The target was the aspartyl/asparaginyl beta-hydroxylase of Sphingorhabdus sp. SMR4y.

Target sequence: MSYDTRAWFIWKDLLMPIMDHATRQYGYRERAYPKSMFARLAAGKVIEPHCDGAGSHLLTHKIHIPLATTPDATFQVAGETFHLPAGHAFEVNNIVEHGAFNRGQTDRIHFIFEMYDASQLSSQAA

Starting antibody Fv, each chain numbered sequentially: VH: QVQLQESGAELVRPGASVKLSCKASGYIIIIHFVNWVKQRPGQGLEWIGNILAIIGSINYNQKFKDKATLTVDKSSNTAYIQLSSPTSEDSAVYYCTRRSDTTDYWGQGTTLTVSA VL: DIQLTQSPALMSASPGEKVTMTCSASSSLKNIYWYQQKPRSSPKPWIYLTSKLQSGVPARFSGSGSGTSYSLTISSMEAEDAATYYCQQAYNNTATFGGGTKLELK

Structure prediction before any mutation:
């Protein structure tokens, strides 16, 4: 479990440019990042297949940036297994059943954040 | 393309602190581990430690805990190793490396010579 | 700390000979890595996750092992294979190298 209790100060200077770069291809006029975390999956551990919560996940994108990983660290999404290589950003479909497996000898560390088009929500509020 | 460019050869007197650099291009240095490796002339490879700057993780080989200090400057995309109170035993080639999930990227090495 | 002991420290082989070198660990590992280093060059990643060849590594190389015993094999020695080979373990954000095996062309 990772906790970002001091993440706000780090977020402004370090993480915002990374999240902005990783999500530039979406083309949204105003992007918001409501949640972010550093997630560690210890060597030999598993996150059992599950679905994330409903509602807000239909409007948000969940993005993974692997920081430390090996090919023995895999995801399973809707029954399909794959590895997310370090150094890239990936949107993971968290509405369908998904899980993660670390069969490796080292911890897997991902930066995970959510992003949505804030201009759409501003328009709805008006 | 990922590249690690290390600083040039250094000649220092014993006791004169020295700081070696490793500039990354083709990726953001703070989001991946940077490792440092020492190799004395005619000898094998020794892992010194690593740093994952974005989460503040710094790990040292116990042998080097009081000798080496690892830092990263995000604005210049550069990792550093500082060696305190160098002696002739610190004369070596110092490599910086980044481990990806399947391979490593290695700098060309910096030769440090500590004069007698 | 896990110690890695490579054997032999020095060996020679003629072109065409089969070469096998070993890496022994002081406690059980899940995987090991191999590097090739030629004089005046940085080490090159060679074999990862015990048995998987890095891109560009000739098919005559193979890696095997489990637990505390690992090996690198060259099925048929070639002159360009003369180098020093290091094994490495990485566990939980630390690393250890073996002492190396220098392979010379006979």
């Amino acid at each position: 479990m990772s906790y970002d209790t001091r993440a706000w100060f780090i977020w402004k200077d370090l993480l915002m440019p990374i999240m902005d770069h990783a999500t530039r291809q979406y083309g949204y006029r105003e992007r918001a990042y409501p949640k972010s975390m550093f997630a560690r999956l210890a060597a030999g551990k598993v996150i059992e297949p599950h679905c994330d919560g409903a509602g807000s996940h239909l409007l948000t994108h969940k993005i993974h940036i692997p920081l430390a990983t090996t090919p023995d660290a895999t995801f399973q999404v809707a029954g399909e297994t794959f590895h997310l290589p370090a150094g890239h950003a990936f949107e993971v479909n968290n509405i369908v059943e998904h899980g993660a497996f670390n069969r490796g000898q080292t911890d897997r560390i991902h930066f995970i954040f959510e992003m949505y088009d804030a201009s759409q929500l501003s328009s709805q509020a008006a | 393309q990922v590249q690690l460019q290390e600083s040039g050869a250094e000649l220092v007197r014993p006791g004169a602190s020295v700081k070696l650099s490793c500039k990354a291009s083709g990726y953001i240095i703070i989001i991946h581990f940077v490792n440092w490796v020492k190799q004395r002339p005619g000898q094998g490879l020794e892992w010194i430690g690593n740093i994952l700057a974005i989460i503040g993780s710094i790990n040292y080989n116990q042998k080097f805990k009081d000798k080496a200090t690892l830092t990263v400057d995000k604005s210049s995309n550069t990792a550093y190793i500082q060696l305190s109170s160098p002696t002739s035993e610190d004369s070596a080639v110092y490599y910086c490396t980044r481990r990806s999930d399947t391979t490593d990227y290695w700098g060309q090495g910096t030769t440090l010579t500590v004069s007698a | 700390d896990i110690q890695l002991t490579q054997s032999p420290a020095l060996m020679s082989a003629s072109p065409g000979e089969k070469v096998t070198m070993t890496c022994s660990a002081s406690s059980s590992l899940k995987n090991i890595y191999w590097y090739q280093q030629k004089p005046r060059s940085s080490p090159k990643p060679w074999i990862y996750l015990t048995s998987k060849l890095q891109s560009g590594v000739p098919a005559r190389f193979s890696g095997s092992g489990s637990g505390t015993s690992y090996s690198l094999t060259i099925s048929s020695m070639e002159a360009e294979d003369a180098a020093t080979y290091y094994c490495q373990q990485a566990y939980n954000n630390t690393a250890t190298f073996g002492g190396g095996t220098k392979l010379e062309l006979k």

All structures and binding outcomes were computed, and none was tested experimentally.

## Design 1

With heavy-chain Phe33Trp and Asp101Asn and light-chain Ala90Pro in place, the antibody was predicted to bind worse. Phe33 had packed against target Ala68, Asp101 had hydrogen-bonded to target His83 amid Thr69, Thr70 and Pro85, and Ala90 had grazed target Gln105 and Thr106. The variant could not be placed reliably, and the changes could not be separated here.

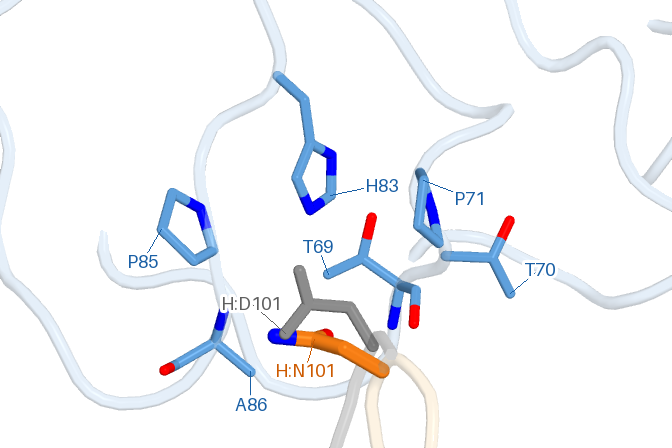
Heavy-chain Asp101Asn near target Thr69, His83 and Pro85, with the old side chain gray, the new one orange and target residues blue. These views use one predicted model apiece and draw its polar contacts as dashes; the discussion ignores those that don't recur across predictions.

## Design 2

Heavy-chain Asp101Tyr seemed to hurt predicted binding. The aspartate in CDR-H3 had nestled between target loops, bonded to His83, whereas tyrosine gave no dependable complex. A bulky, neutral ring was probably a poor substitute for a compact carboxylate.

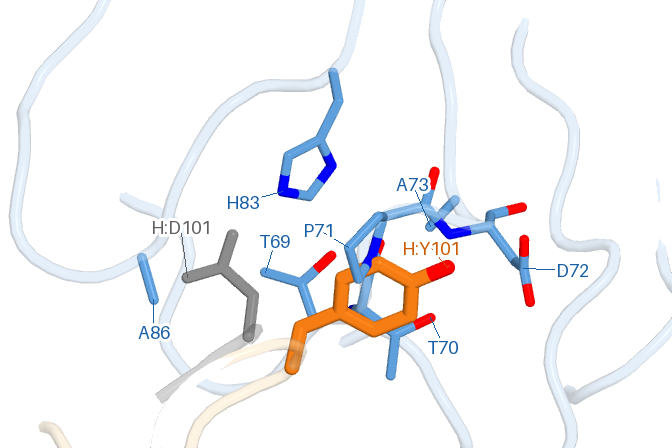
Heavy-chain Asp101Tyr laid onto the earlier pose, near target Thr69, Pro71 and His83.

## Design 3

For modelled binding, heavy-chain Asp101Asn alone was harmful, and the pose became uncertain. Asparagine preserved the size of aspartate but removed its charge and replaced an acceptor oxygen with a donor group. The site around target His83 therefore appeared to need the carboxylate itself.

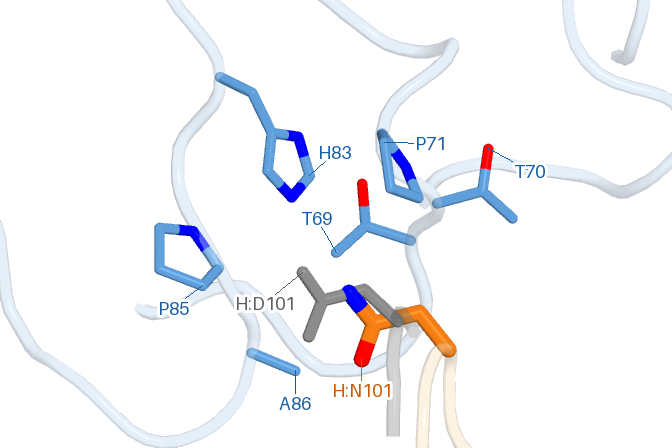
Heavy-chain Asp101Asn beside target Thr69, His83 and Pro85.

## Design 4

When heavy-chain Ile30Asn was introduced, predicted binding worsened. The CDR-H1 isoleucine had rested on Leu14 in a target helix, and no credible pose remained without it. A polar amide presumably suited that hydrophobic surface less well.

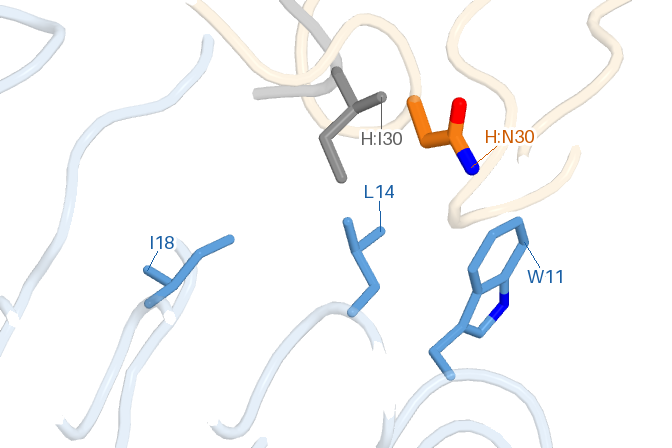
Heavy-chain Ile30Asn near target Trp11, Leu14 and Ile18.

## Design 5

Computed binding by the variant carrying heavy-chain Ile54Lys and Thr102Arg and light-chain Ala90Leu trailed that of the parent sequence, still the starting antibody. Ile54 had packed against target Leu15 and Phe38, Thr102 against target Pro71, and Ala90 had brushed the target's Gln105 loop. Charges on nonpolar surfaces or crowding by leucine could have explained the unresolved pose, but no change was isolated.

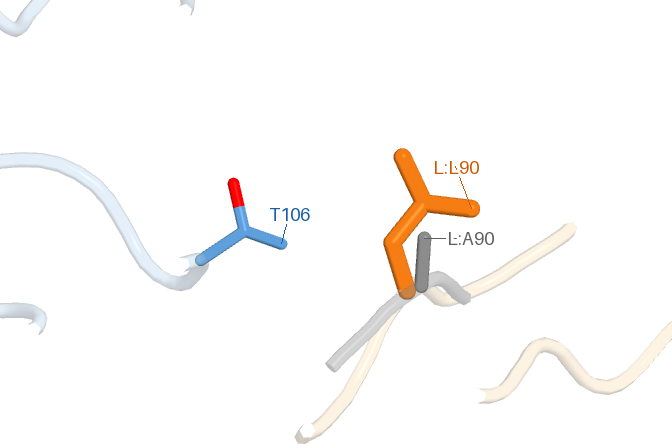
Light-chain Ala90Leu laid onto the earlier pose, beside target Thr106.

## Design 6

With heavy-chain Ile31Leu in place, the antibody was expected to bind better. Isoleucine at this CDR-H1 position had only skimmed target Ile18 and Leu67, whereas leucine packed against both. Moving the branch one carbon outward apparently fitted the same hydrophobic bulk more closely to the target's helix and strand. This design became the parent sequence.

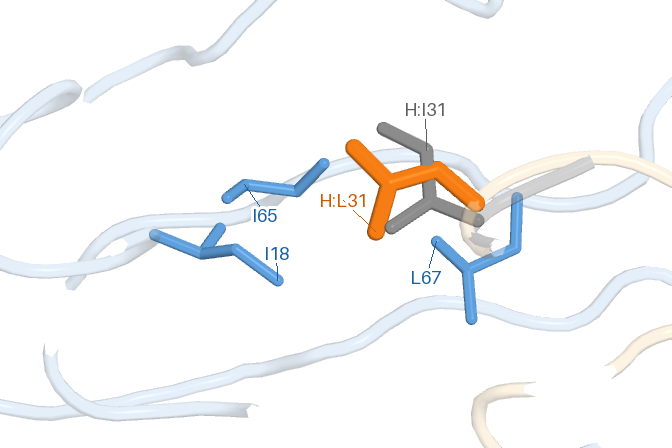
Heavy-chain Ile31Leu with target Ile18, Ile65 and Leu67.

## Design 7

Light-chain Gln54Glu seemed to hurt predicted binding severely. The CDR-L2 glutamine had made no persistent contact with the target, yet glutamate left the complex poorly defined. The contacts did not explain this result.

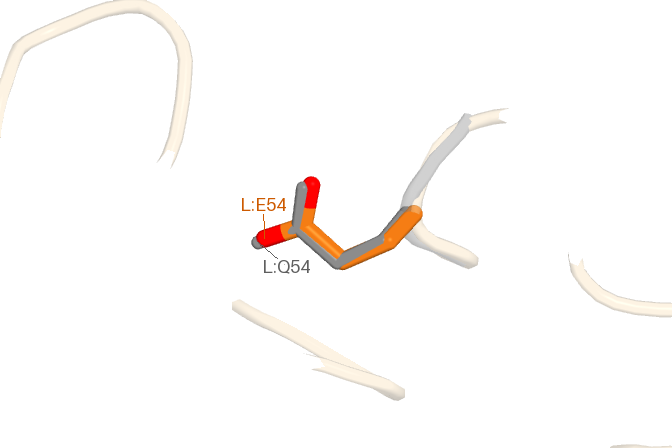
Light-chain Gln54Glu laid onto the earlier pose, with no target residue close enough to draw.

## Design 8

For modelled binding, heavy-chain Ile30Tyr with light-chain Lys30Tyr and Asn31Gly was very harmful. Heavy-chain Ile30 had no stable contact in this parent sequence. In CDR-L1, however, Lys30 and Asn31 had both hydrogen-bonded through their backbones to target Gln105, and Asn31 also to target Asp72. Glycine removed a polar side chain and may have loosened the loop, although any of the changes could have cost the variant its reliable pose.

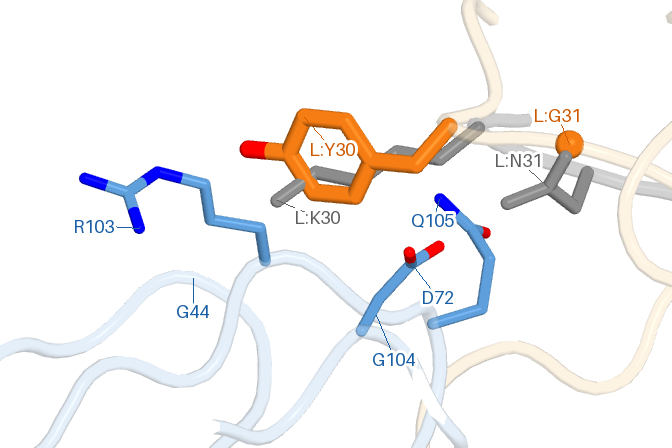
Light-chain Lys30Tyr and Asn31Gly near target Asp72, Arg103 and Gln105.

## Design 9

When light-chain Asn31Gln was introduced, predicted binding held about level. The longer amide kept the hydrogen bond to target Asp72 and the backbone bond to target Gln105, suggesting that either length served. Light-chain Asn92 gained a backbone-to-backbone bond with that same glutamine, without evident benefit. The change was not retained.

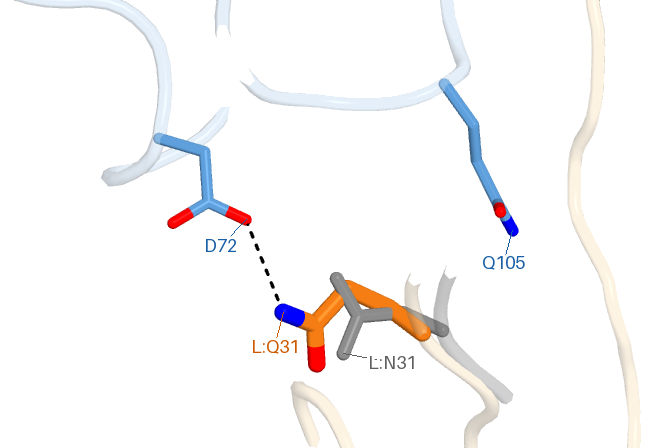
Light-chain Asn31Gln with target Asp72 and Gln105.

## Design 10

Computed binding by the heavy-chain Leu52Val variant fell far behind that of the parent sequence. The CDR-H2 leucine had only lightly touched target Ile109, but valine gave no trustworthy pose. The shorter side chain may have left a gap or altered the loop, though so faint a contact hardly accounted for the size of the loss.

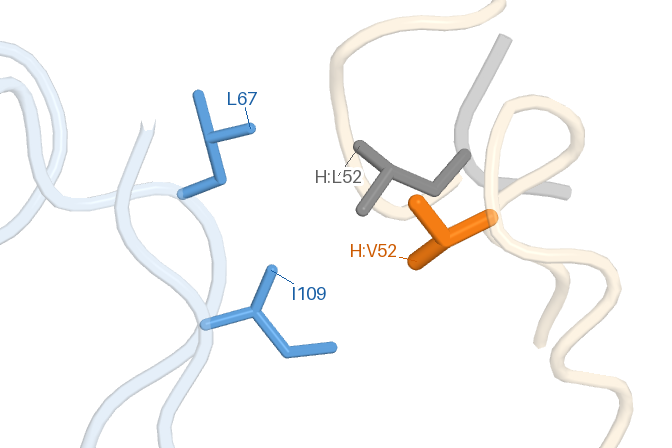
Heavy-chain Leu52Val near target Leu67 and Ile109.

## Design 11

With heavy-chain Asp101Leu and light-chain Leu29Glu and Lys30Leu in place, the antibody was predicted to bind far worse. Asp101 had packed against target Pro85 and hydrogen-bonded to target His83 and the Ala86 backbone. Leu29 had grazed target Gln105, which Lys30 had held by packing and a backbone bond. No arrangement was well supported afterwards. Losing the carboxylate was a likely contributor, but the light-chain changes could not be cleared.

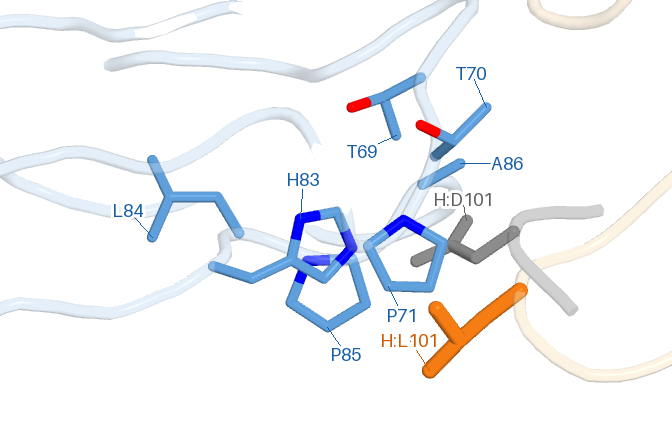
Heavy-chain Asp101Leu laid onto the earlier pose, near target His83, Pro85 and Ala86.

## Design 12

Heavy-chain Asp101Asn, now on the parent sequence carrying heavy-chain Leu31, seemed to hurt predicted binding greatly. The aspartate's bonds to target His83 and the Ala86 backbone gave way to an uncertain pose. Better CDR-H1 packing evidently did not compensate for the missing carboxylate.

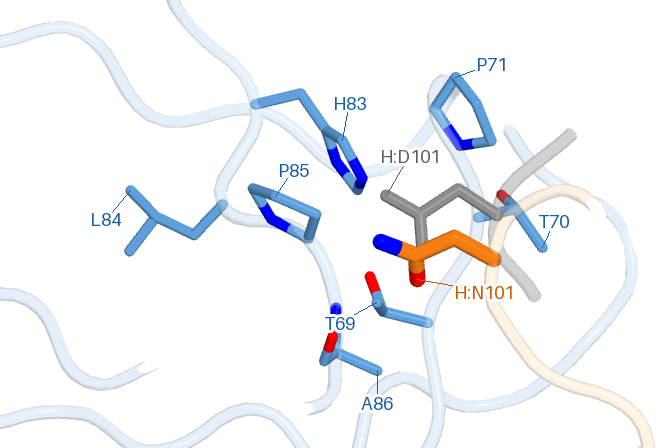
Heavy-chain Asp101Asn beside target His83, Pro85 and Ala86.

## Design 13

For modelled binding, heavy-chain Asp101Met was strongly harmful, again leaving no dependable complex. Methionine was flexible but ill-equipped to reproduce the hydrogen bonds to target His83 and Ala86. Amide, aromatic and aliphatic replacements had all fared poorly, consistent with a need for negative charge here.

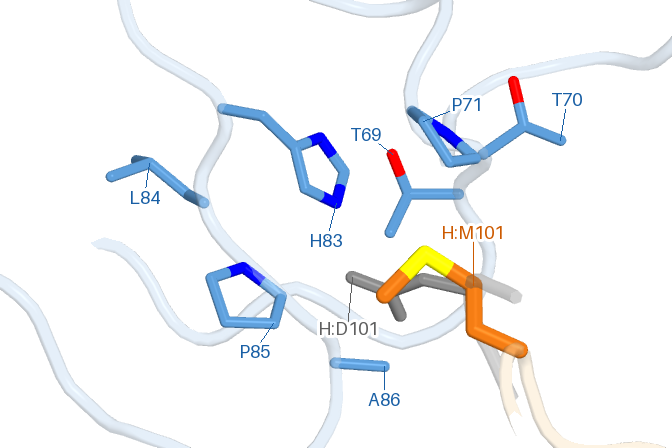
Heavy-chain Asp101Met beside target His83, Pro85 and Ala86.

## Design 14

When heavy-chain Ser57Glu was introduced, predicted binding improved. The CDR-H2 serine had made no lasting contact, whereas glutamate formed a salt bridge with Arg40 on a target strand. Heavy-chain Leu52 also settled against target Ile109, and heavy-chain Asp101 against target His83. Glutamate probably supplied both the reach and the charge that serine lacked. The change joined heavy-chain Ile31Leu in the parent sequence.

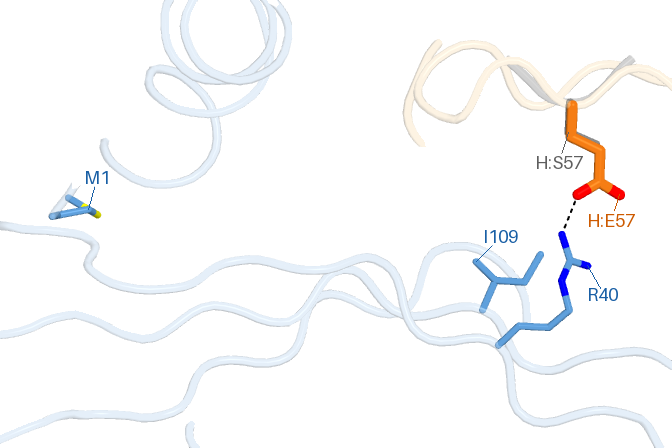
Heavy-chain Ser57Glu with target Met1, Arg40 and Ile109.

## Design 15

Computed binding by the variant carrying heavy-chain Ile28Asn and light-chain Asn92Ser and Asn93Thr surpassed that of the parent sequence. In CDR-L3, Ser92 kept the backbone-to-backbone bond with target Gln105 and added both backbone and side-chain bonds to target Asp107. Thr93 packed against that aspartate as asparagine had. Heavy-chain Asn28 just reached target Ile18, where isoleucine had made no regular contact, while heavy-chain Ile55 lost its packing against target Ile109.

A small hydroxyl side chain may have let CDR-L3 pair more closely with the target loop, but no change could be credited alone. All three were carried forward.

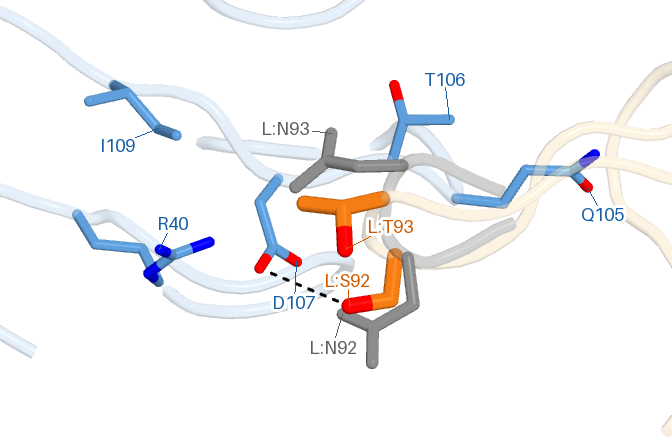
Light-chain Asn92Ser and Asn93Thr near target Gln105, Thr106 and Asp107.

## Design 16

With light-chain Gln54Ala in place, the antibody was expected to bind about the same. Neither residue engaged the target consistently. The amide thus appeared dispensable, and the earlier loss with glutamate may have reflected the added charge. The parent sequence was kept.

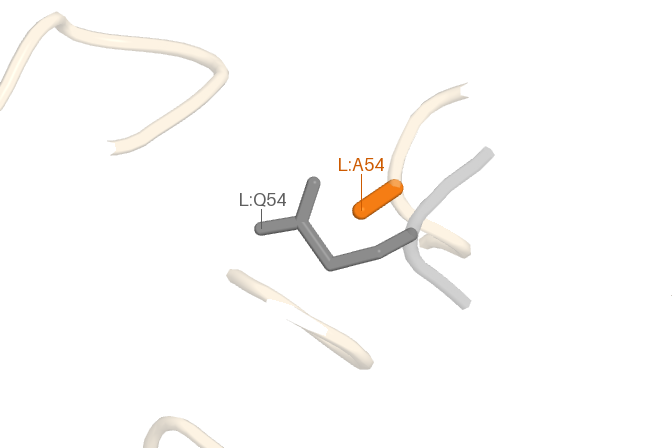
Light-chain Gln54Ala, with no target residue close enough to draw.

## Design 17

Heavy-chain Ser100Ile seemed neutral for predicted binding. The CDR-H3 serine had brushed target Thr69, whereas isoleucine packed against target Ala86. Heavy-chain Ile55 and Thr102 also regained contact with target Ile109 and Pro71, respectively. The extra packing brought no clear advantage, and the change was not adopted.

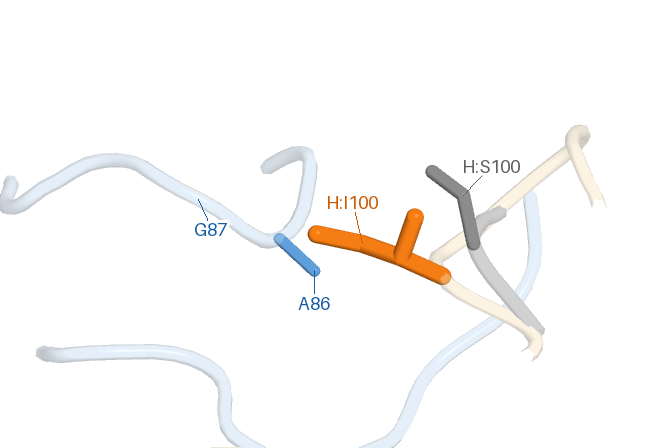
Heavy-chain Ser100Ile near target Ala86 and Gly87.

## The final design and the target's preferences

Design 15 was the best overall, combining heavy-chain Ile28Asn, Ile31Leu and Ser57Glu with light-chain Asn92Ser and Asn93Thr. Its interface was modelled with confidence, and its predicted binding was far better than that of the starting antibody.

Final sequence: VH: QVQLQESGAELVRPGASVKLSCKASGYNIILHFVNWVKQRPGQGLEWIGNILAIIGEINYNQKFKDKATLTVDKSSNTAYIQLSSPTSEDSAVYYCTRRSDTTDYWGQGTTLTVSA VL: DIQLTQSPALMSASPGEKVTMTCSASSSLKNIYWYQQKPRSSPKPWIYLTSKLQSGVPARFSGSGSGTSYSLTISSMEAEDAATYYCQQAYSTTATFGGGTKLELK

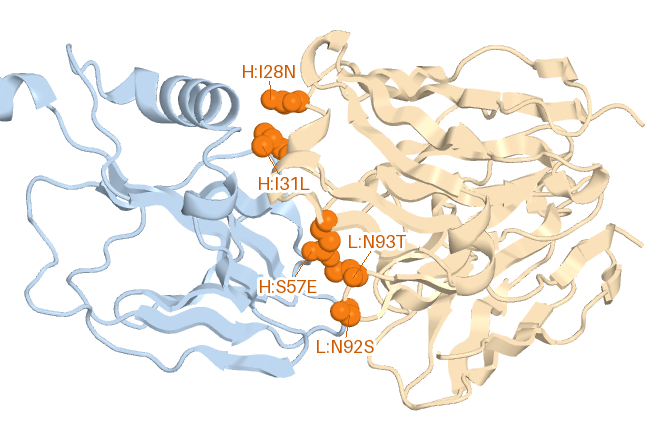
The final complex, with the target pale blue, the antibody pale orange and side chains that differ from the start as orange spheres.

The predictions favored hydrophobic heavy-chain residues across the target's helix and strands: Ile30 on target Leu14, Leu31 on target Ile18 and Leu67, Phe33 and Leu52 on target Ile109, and Ile54 and Ile55 on target Phe38. Heavy-chain His32, which was never varied, bonded to the target Leu67 backbone. Two heavy-chain carboxylates complemented this packing, Asp101 at target His83 and Ala86, and Glu57 opposite target Arg40.

In the light chain, the models favored backbone hydrogen bonds from CDR-L1 and CDR-L3 to the target loop around Gln105, with either amide at position 31 facing target Asp72. Light-chain Ser92 and Thr93 suited target Asp107, although they were tested only within a combined change.

The predictions argued against replacing heavy-chain Asp101, even with asparagine, and against asparagine at heavy-chain position 30, valine at heavy-chain position 52 and glutamate at light-chain position 54. They favored closer hydrophobic fit and charges with a defined partner, while additional contacts alone did not assure better computed binding.